Designing an antibody against a STAS domain

The target is a STAS domain from Oxalobacteraceae: MSFTPTSVFTHENATQQLAAGLAAIDAGQSAFAFNQTNSIDSSAVACMLAWQRHAQQRGVKLEFQQLPINLTNLIALYGVAEFL

The starting antibody Fv, numbered sequentially along each chain, is: VH: DVQLQESGPSLVKPSQTLSLTCSVTGDSIRFSLWSWIRKFPGNRLEYMGYVFGDGAANYNPSLKSRISITRDTSKNQYYLDLNSVTTEDTATYYCANGAGYYWGQGTLVTVSA VL: DIVLTQSPATLSVTPGNSVSLSCRASQSVSSYLHWYQQKSHESPRLLIKAASELMSGIPSRFSGSGSGTDFTLSINSVETEDFGMYFCQQVKRSPKTFGGGTKLEIK

This is the structural model for those sequences.
């Protein structure tokens, strides 16, 4: 079972998305699938970093799956791929 | 439009702490990465580090024991503290967003007795 | 740290001529390399991201190429407003690092 962010994942809903992912980690989920996410800004990268830090505090490494190309490009532009 | 503005002292004495503020307008700093970069005399650029909107930071190892980058989301500002400065810390200091699209105008800080 | 070596250090050119600026990385950075322009008394300006992607608002006479360790910024038909410093930056590995710069000046 995986946690799936919503189709819009931007600064407009990032607080809710952040909280939902944190709750998923606390519930034992470690797979985060972006297969439905179409609209993205830098807040998605910020949330992914925060989620990974939260998971690491619990000894879990998240798997981020099915990343759309525009999200992969943002991760590369920020130079943070090594932390995800 | 996003704008960044550095503020702080232009002159700092050796051994003191250099403290700068970056004020951000046009977007919230909460969900992005915010950087400090400096340019030495002679045109050498150094990436100092960044702070994440949630307060987590990453620093250039060359500065690790001396640097702190923090933020205040209620003021939409982030900060640089560089401890124990020497004349070799004389540089123009820039704040910039993590992707490098938006830069402040830069502020020259001179370290001199 | 990944070292970026830019050459030449200074490049003198007559407006209208074309130039190429080199950036060489000490280890592969894939395509995680950016090019900045900095004119006197200005902040750096991002020209090219990810080795070859021209930023919005940058004239089409600028282009970037390369991957791995060898990268080139090309300026076709240099204009007077193009003179200044050019820096490459790698964002593959922390700490992010800049090259030493190439000064483009009028011949």
């Amino acid at each position: 079972m995986s946690f799936t962010p919503t189709s819009v994942f931007t600064h407009e809903n990032a607080t809710q998305q952040l909280a939902a992912g944190l709750a998923a980690i606390d519930a034992g989920q470690s797979a985060f699938a972006f297969n439905q996410t179409n609209s993205i800004d830098s807040s998605a990268v910020a949330c992914m970093l925060a989620w990974q830090r939260h998971a690491q505090q619990r000894g879990v490494k998240l798997e981020f799956q099915q990343l759309p190309i525009n999200l992969t490009n943002l991760i590369a532009l920020y130079g943070v791929a090594e932390f995800l | 439009d996003v704008q960044l503005q550095e503020s702080g002292p232009s002159l700092v004495k050796p051994s003191q702490t250099l403290s700068l503020t970056c004020s951000v307008t046009g977007d919230s700093i909460r969900f992005s990465l915010w950087s400090w970069i400096r340019k030495f005399p002679g045109n050498r650029l150094e990436y100092m580090g960044y702070v994440f909107g949630d307060g987590a930071a990453n620093y250039n190892p060359s500065l690790k024991s001396r640097i702190s980058i923090t933020r205040d989301t209620s003021k939409n500002q982030y900060y640089l503290d560089l401890n124990s400065v020497t004349t070799e810390d004389t540089a123009t200091y820039y704040c910039a967003n993590g992707a490098g699209y938006y830069w402040g105008q830069g502020t020259l800080v001179t370290v001199s007795a | 740290d990944i070292v970026l070596t830019q050459s030449p250090a200074t490049l003198s050119v007559t407006p209208g001529n074309s130039v190429s600026l080199s950036c060489r990385a000490s280890q592969s950075v894939s395509s995680y390399l950016h090019w900045y322009q900095q004119k006197s008394h200005e902040s750096p300006r991002l020209l090219i991201k990810a080795a070859s992607e021209l930023m919005s608002g940058i004239p089409s006479r600028f282009s970037g190429s390369g991957s791995g360790t060898d990268f080139t910024l090309s300026i076709n038909s240099v204009e007077t407003e193009d003179f200044g410093m050019y820096f490459c930056q790698q964002v593959k590995r922390s700490p992010k690092t800049f090259g030493g710069g190439t000064k483009l000046e009028i011949k």

All structures and effects on binding are computed estimates, and none has been tested experimentally.

Should heavy-chain F52→P / light-chain R93→P be considered a downgrade from the starting design? F52, in CDR-H2, rests against target A46, L49 and R53, while R93, in CDR-L3, only grazes target E82. Yes, it is a predicted downgrade, with no reliable pose. Proline restricts the backbone and may distort either loop, but the two effects cannot be separated.

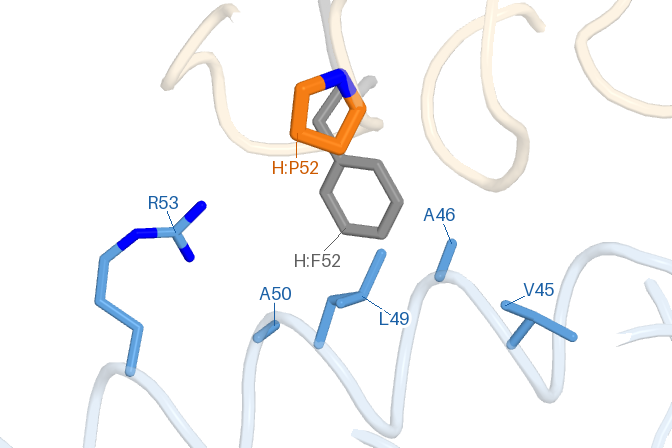
Heavy-chain F52→P near target A46, L49 and R53, with the old side chain gray, the new one orange and target residues blue. Only one of the repeated predictions is pictured each time, with dashes for its possible hydrogen bonds; a bond that most other predictions lack is treated as absent in the text.

Does heavy-chain A99→Y, replacing a small CDR-H3 residue that lies against target Y78, damage binding? It does; predicted binding suffers, and the mutation is dropped. The model finds no dependable pose, perhaps because a ring cannot fit where a methyl group sat.

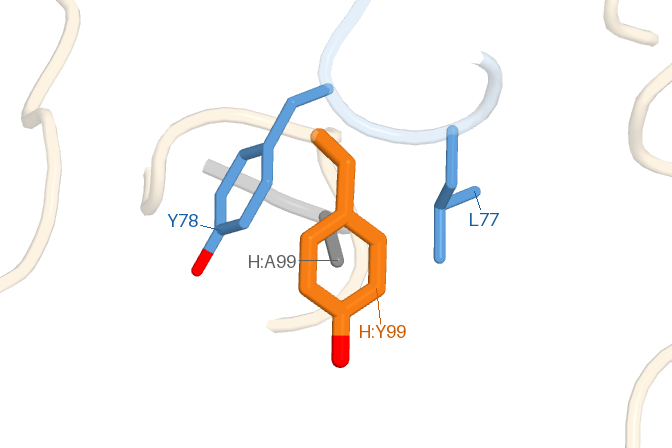
Heavy-chain A99→Y beside target L77 and Y78.

How does heavy-chain R30→Y affect the bound state, given that this CDR-H1 arginine hydrogen-bonds to target T15? Predicted stability is about the same, so the starting design stays. The arginine may be dispensable, though the pose is too uncertain to show what tyrosine does.

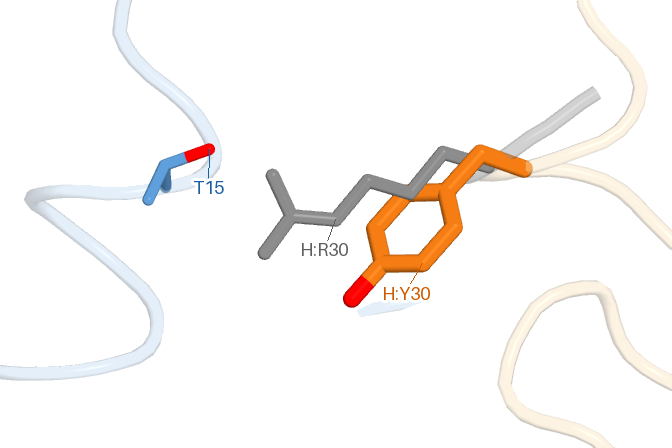
Heavy-chain R30→Y beside target T15.

Heavy-chain S32, also in CDR-H1, hydrogen-bonds to target Y78. Does S32→D undermine what the antibody already does well? No, it builds on it in the prediction and becomes the working design. Aspartate keeps the bond and also presses against Y78, probably because it reaches further and suits the tyrosine hydroxyl. Elsewhere, the heavy-chain F31 backbone gains a hydrogen bond to target S42, heavy-chain Y101 meets target L77, and light-chain H34 bonds to the L77 backbone.

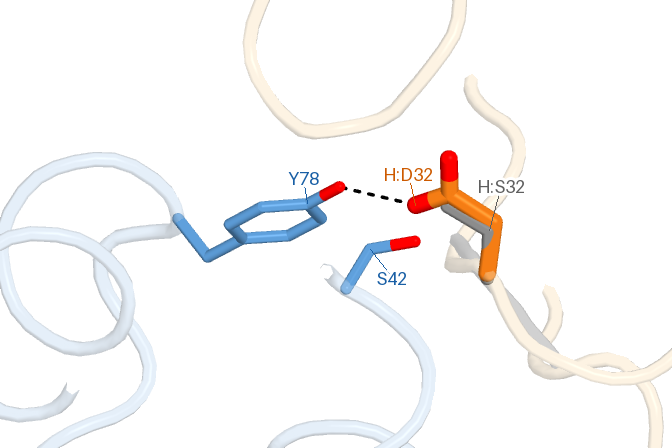
Heavy-chain S32→D with target S42 and Y78.

Is light-chain S94→T a downgrade, when this CDR-L3 serine bonds to target E82 through both backbone and side chain? No, it is essentially a lateral move in the model and is not kept. Threonine retains the hydroxyl and the same bonds, and its extra methyl seems to add nothing.

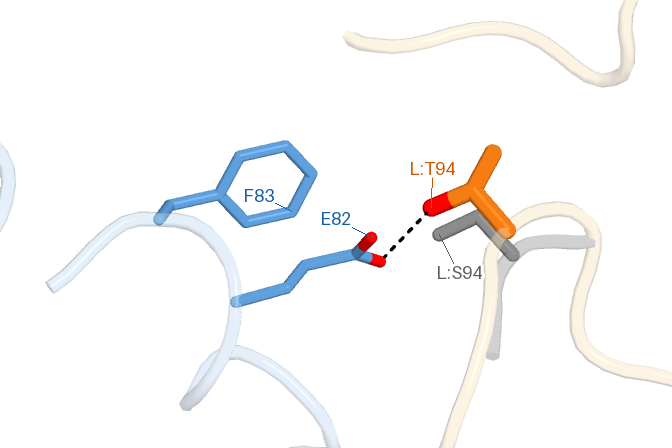
Light-chain S94→T near target E82 and F83.

Heavy-chain A56, in CDR-H2, touches target R53, and A99 now touches both target L77 and Y78. Does heavy-chain A56→R / A99→Y harm binding? It does; modelled binding weakens, no trustworthy pose emerges, and neither mutation is kept. Arginine might repel R53, but the tyrosine was unfavorable alone and could explain the loss.

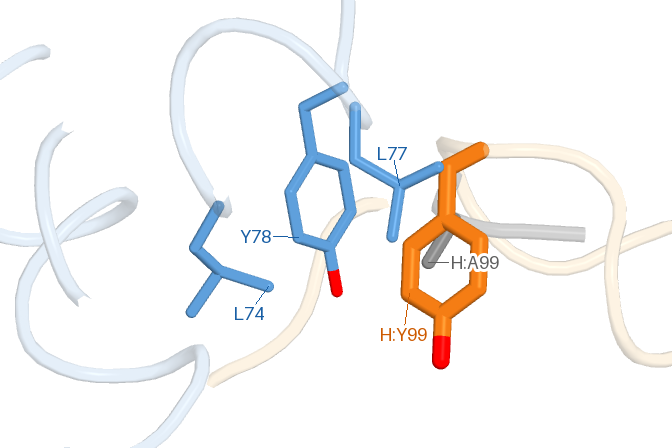
Heavy-chain A99→Y near target L74, L77 and Y78.

What is the impact of heavy-chain D32→G, which removes the side chain that bonds to and leans on target Y78? The bound state is predicted to be destabilised, so aspartate stays. No pose is clear, but glycine offers no polar side chain and may loosen the loop.

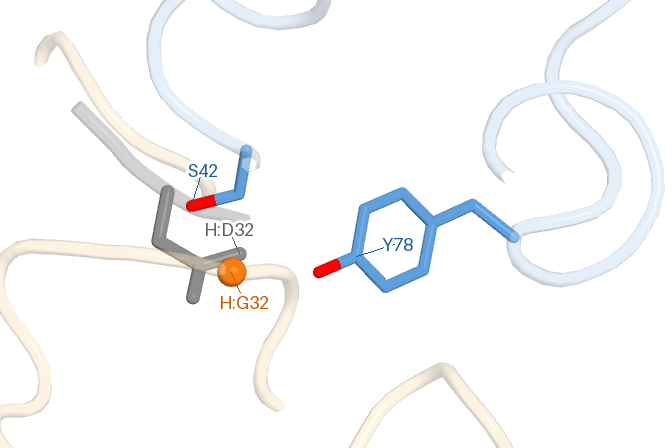
Heavy-chain D32→G with target S42 and Y78.

Heavy-chain F31, in CDR-H1, nestles among target H11, A14, T15, S43 and C47, while G98, in CDR-H3, skims target L77 and Y78. Does heavy-chain F31→W / G98→A undermine the working design? No, it improves predicted binding, and both mutations carry forward. Tryptophan keeps the old contacts and reaches target L18, while alanine settles against Y78. Each plausibly fills spare room, though their shares of the gain are unknown.

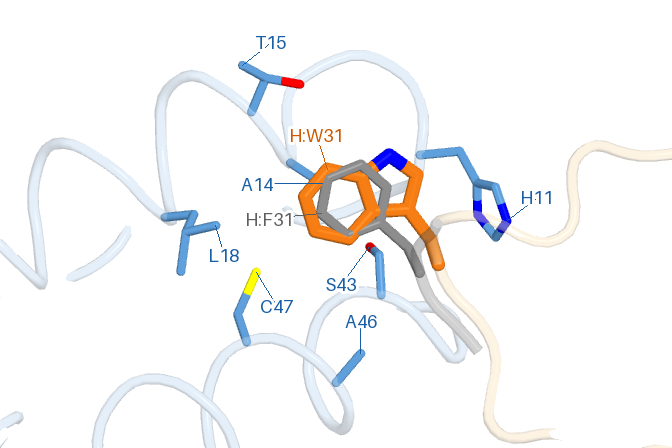
Heavy-chain F31→W among target H11, A14, T15, L18, S43 and C47.

Should heavy-chain Y101→I / light-chain E53→P count as a downgrade? Y101, in CDR-H3, lies against target L77, whereas E53, in CDR-L2, has no lasting target contact. No, it is a predicted upgrade and becomes the working design. Isoleucine only brushes L77 and proline makes no steady contact, so the contacts do not explain the gain.

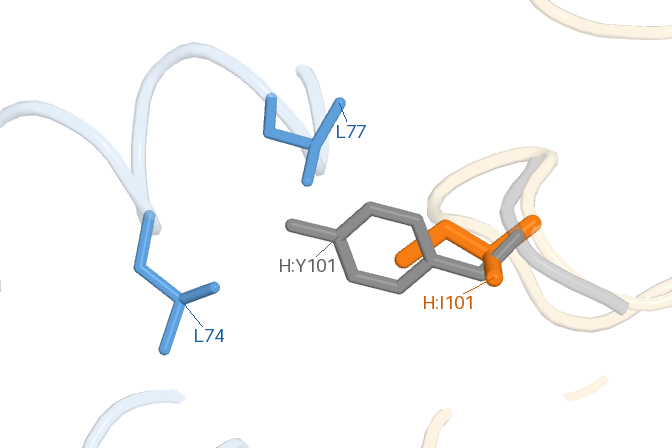
Heavy-chain Y101→I near target L74 and L77.

Does heavy-chain W31→R damage binding by replacing the ring that spans target H11, A14, T15, L18, S43 and C47? It does; predicted binding suffers badly, and tryptophan stays. Arginine retains only the H11 contact and the backbone bond to target S42. A flexible, charged side chain probably cannot fill this largely nonpolar pocket.

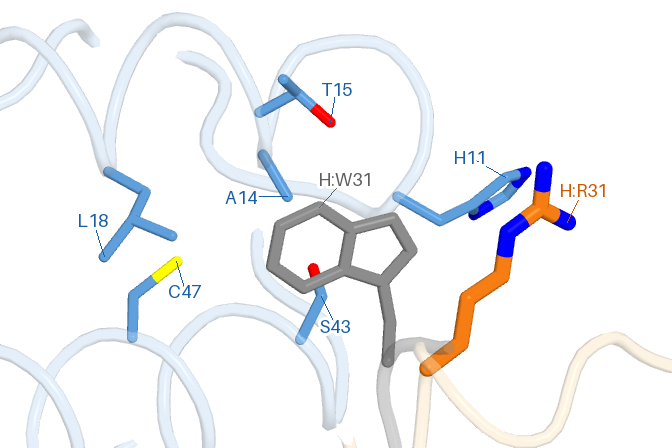
Heavy-chain W31→R among target H11, A14, T15, L18, S43 and C47.

Heavy-chain F52 now rests on target A46, A50 and R53. How would you characterise the impact of F52→S? The modelled bound state is stabilised, and serine joins the working design. It hardly reaches R53, and heavy-chain L33 loses target A46, yet heavy-chain W31 gains a backbone-to-backbone bond with target S43 and heavy-chain D32 now touches target S42. Removing the ring may let CDR-H1 seat more closely. The earlier proline also removed it, but constrained the backbone and came with another mutation.

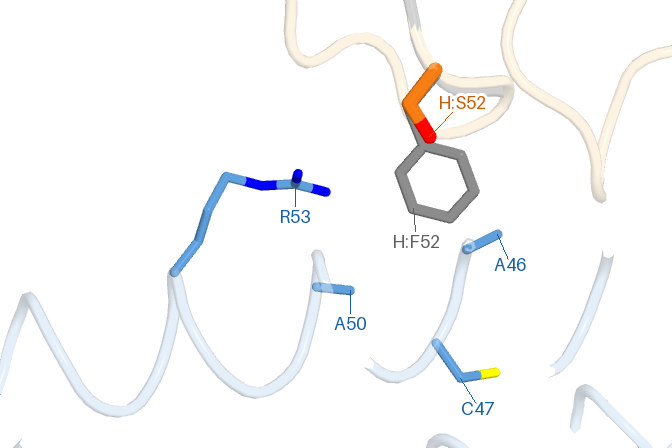
Heavy-chain F52→S near target A46, A50 and R53.

Does heavy-chain W31→F / D32→G undermine the working design, in which W31 fills its pocket and D32 engages target S42 and Y78? Yes, severely in the prediction, and both are discarded. Phenylalanine touches just target A14 and S43, keeping the backbone bond to S42 but not to S43, and glycine merely grazes target A46. The loop seems to lose its seating, though neither mutation can take all the blame.

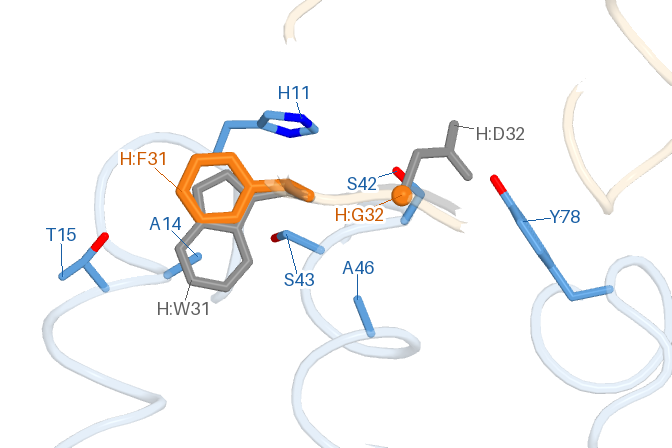
Heavy-chain W31→F / D32→G near target A14, S42, S43, A46 and Y78.

Heavy-chain Y50, in CDR-H2, lightly brushes target L49, V80 and F83, and light-chain Y32, in CDR-L1, rests on target A76. Is heavy-chain Y50→L / light-chain Y32→F a downgrade? Yes, a large predicted one, so both tyrosines stay. Neither replacement holds a steady target contact. One or both tyrosines may help position the antibody, although the modest contacts lost hardly explain so large a drop.

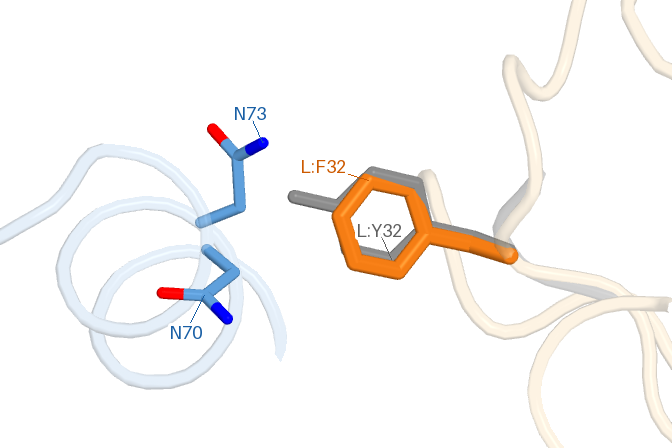
Light-chain Y32→F near target N70 and N73, with the old binder laid onto the new pose.

Does heavy-chain D32→N hurt binding by removing the charge that sits against target S42 and Y78? It doesn't; predicted binding is stable, and the working design keeps aspartate. Asparagine hydrogen-bonds to both residues and still leans on Y78, while light-chain Y32 picks up target A81. Size and hydrogen bonding therefore seem to matter more here than charge.

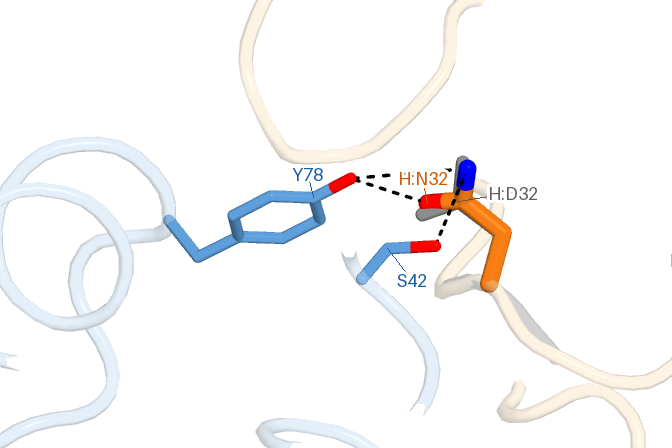
Heavy-chain D32→N with target S42 and Y78.

What does heavy-chain D32→Y / L33→V do to the bound state, when D32 engages target S42 and Y78 and its CDR-H1 neighbor L33 touches target L49 and Y78? The bound state is predicted to be strongly destabilised, and both are dropped. With no credible pose, we can only infer that tyrosine crowds the site, valine falls short, or both.

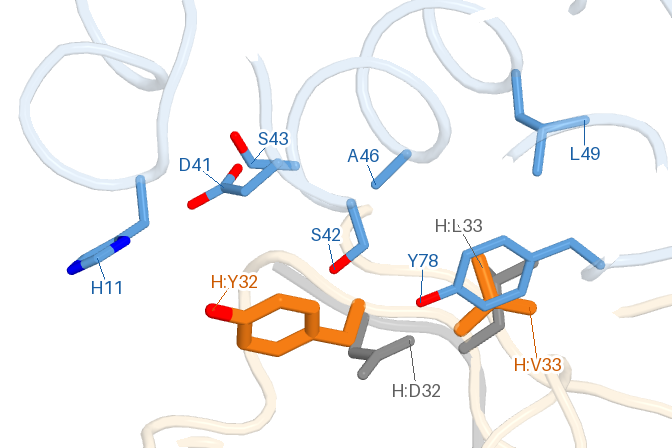
Heavy-chain D32→Y / L33→V near target S42, L49 and Y78.

The best design carries heavy-chain F31→W / S32→D / F52→S / G98→A / Y101→I and light-chain E53→P. It has a confidently modelled interface and is predicted to bind far better than the start: VH: DVQLQESGPSLVKPSQTLSLTCSVTGDSIRWDLWSWIRKFPGNRLEYMGYVSGDGAANYNPSLKSRISITRDTSKNQYYLDLNSVTTEDTATYYCANAAGIYWGQGTLVTVSA VL: DIVLTQSPATLSVTPGNSVSLSCRASQSVSSYLHWYQQKSHESPRLLIKAASPLMSGIPSRFSGSGSGTDFTLSINSVETEDFGMYFCQQVKRSPKTFGGGTKLEIK

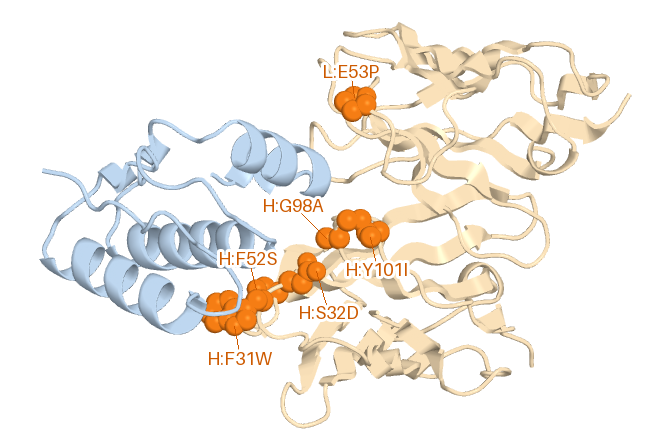
The final complex, with the target pale blue, the binder pale orange and side chains that differ from the start as orange spheres.

For this target, the predictions favor a large aromatic at heavy-chain 31, filling the pocket around target A14, L18 and C47 while its backbone bonds to target S42 and S43. Target Y78 suits a compact hydrogen-bonding aspartate or asparagine at heavy-chain 32, with leucine at 33 and alanines at 98 and 99 around it. Serine is preferred to phenylalanine at heavy-chain 52, near the salt bridge from heavy-chain D54 to target R53. Light-chain H34, K49, V91 and K96 hold target L77 through G79, and either serine or threonine at light-chain 94 serves target E82.

The predictions disfavor arginine at heavy-chain 31, glycine at 32 and tyrosine at 99. Evidence from paired mutations also cautions against tyrosine at heavy-chain 32 with valine at 33, prolines at heavy-chain 52 and light-chain 93, and replacing the tyrosines at heavy-chain 50 and light-chain 32 together.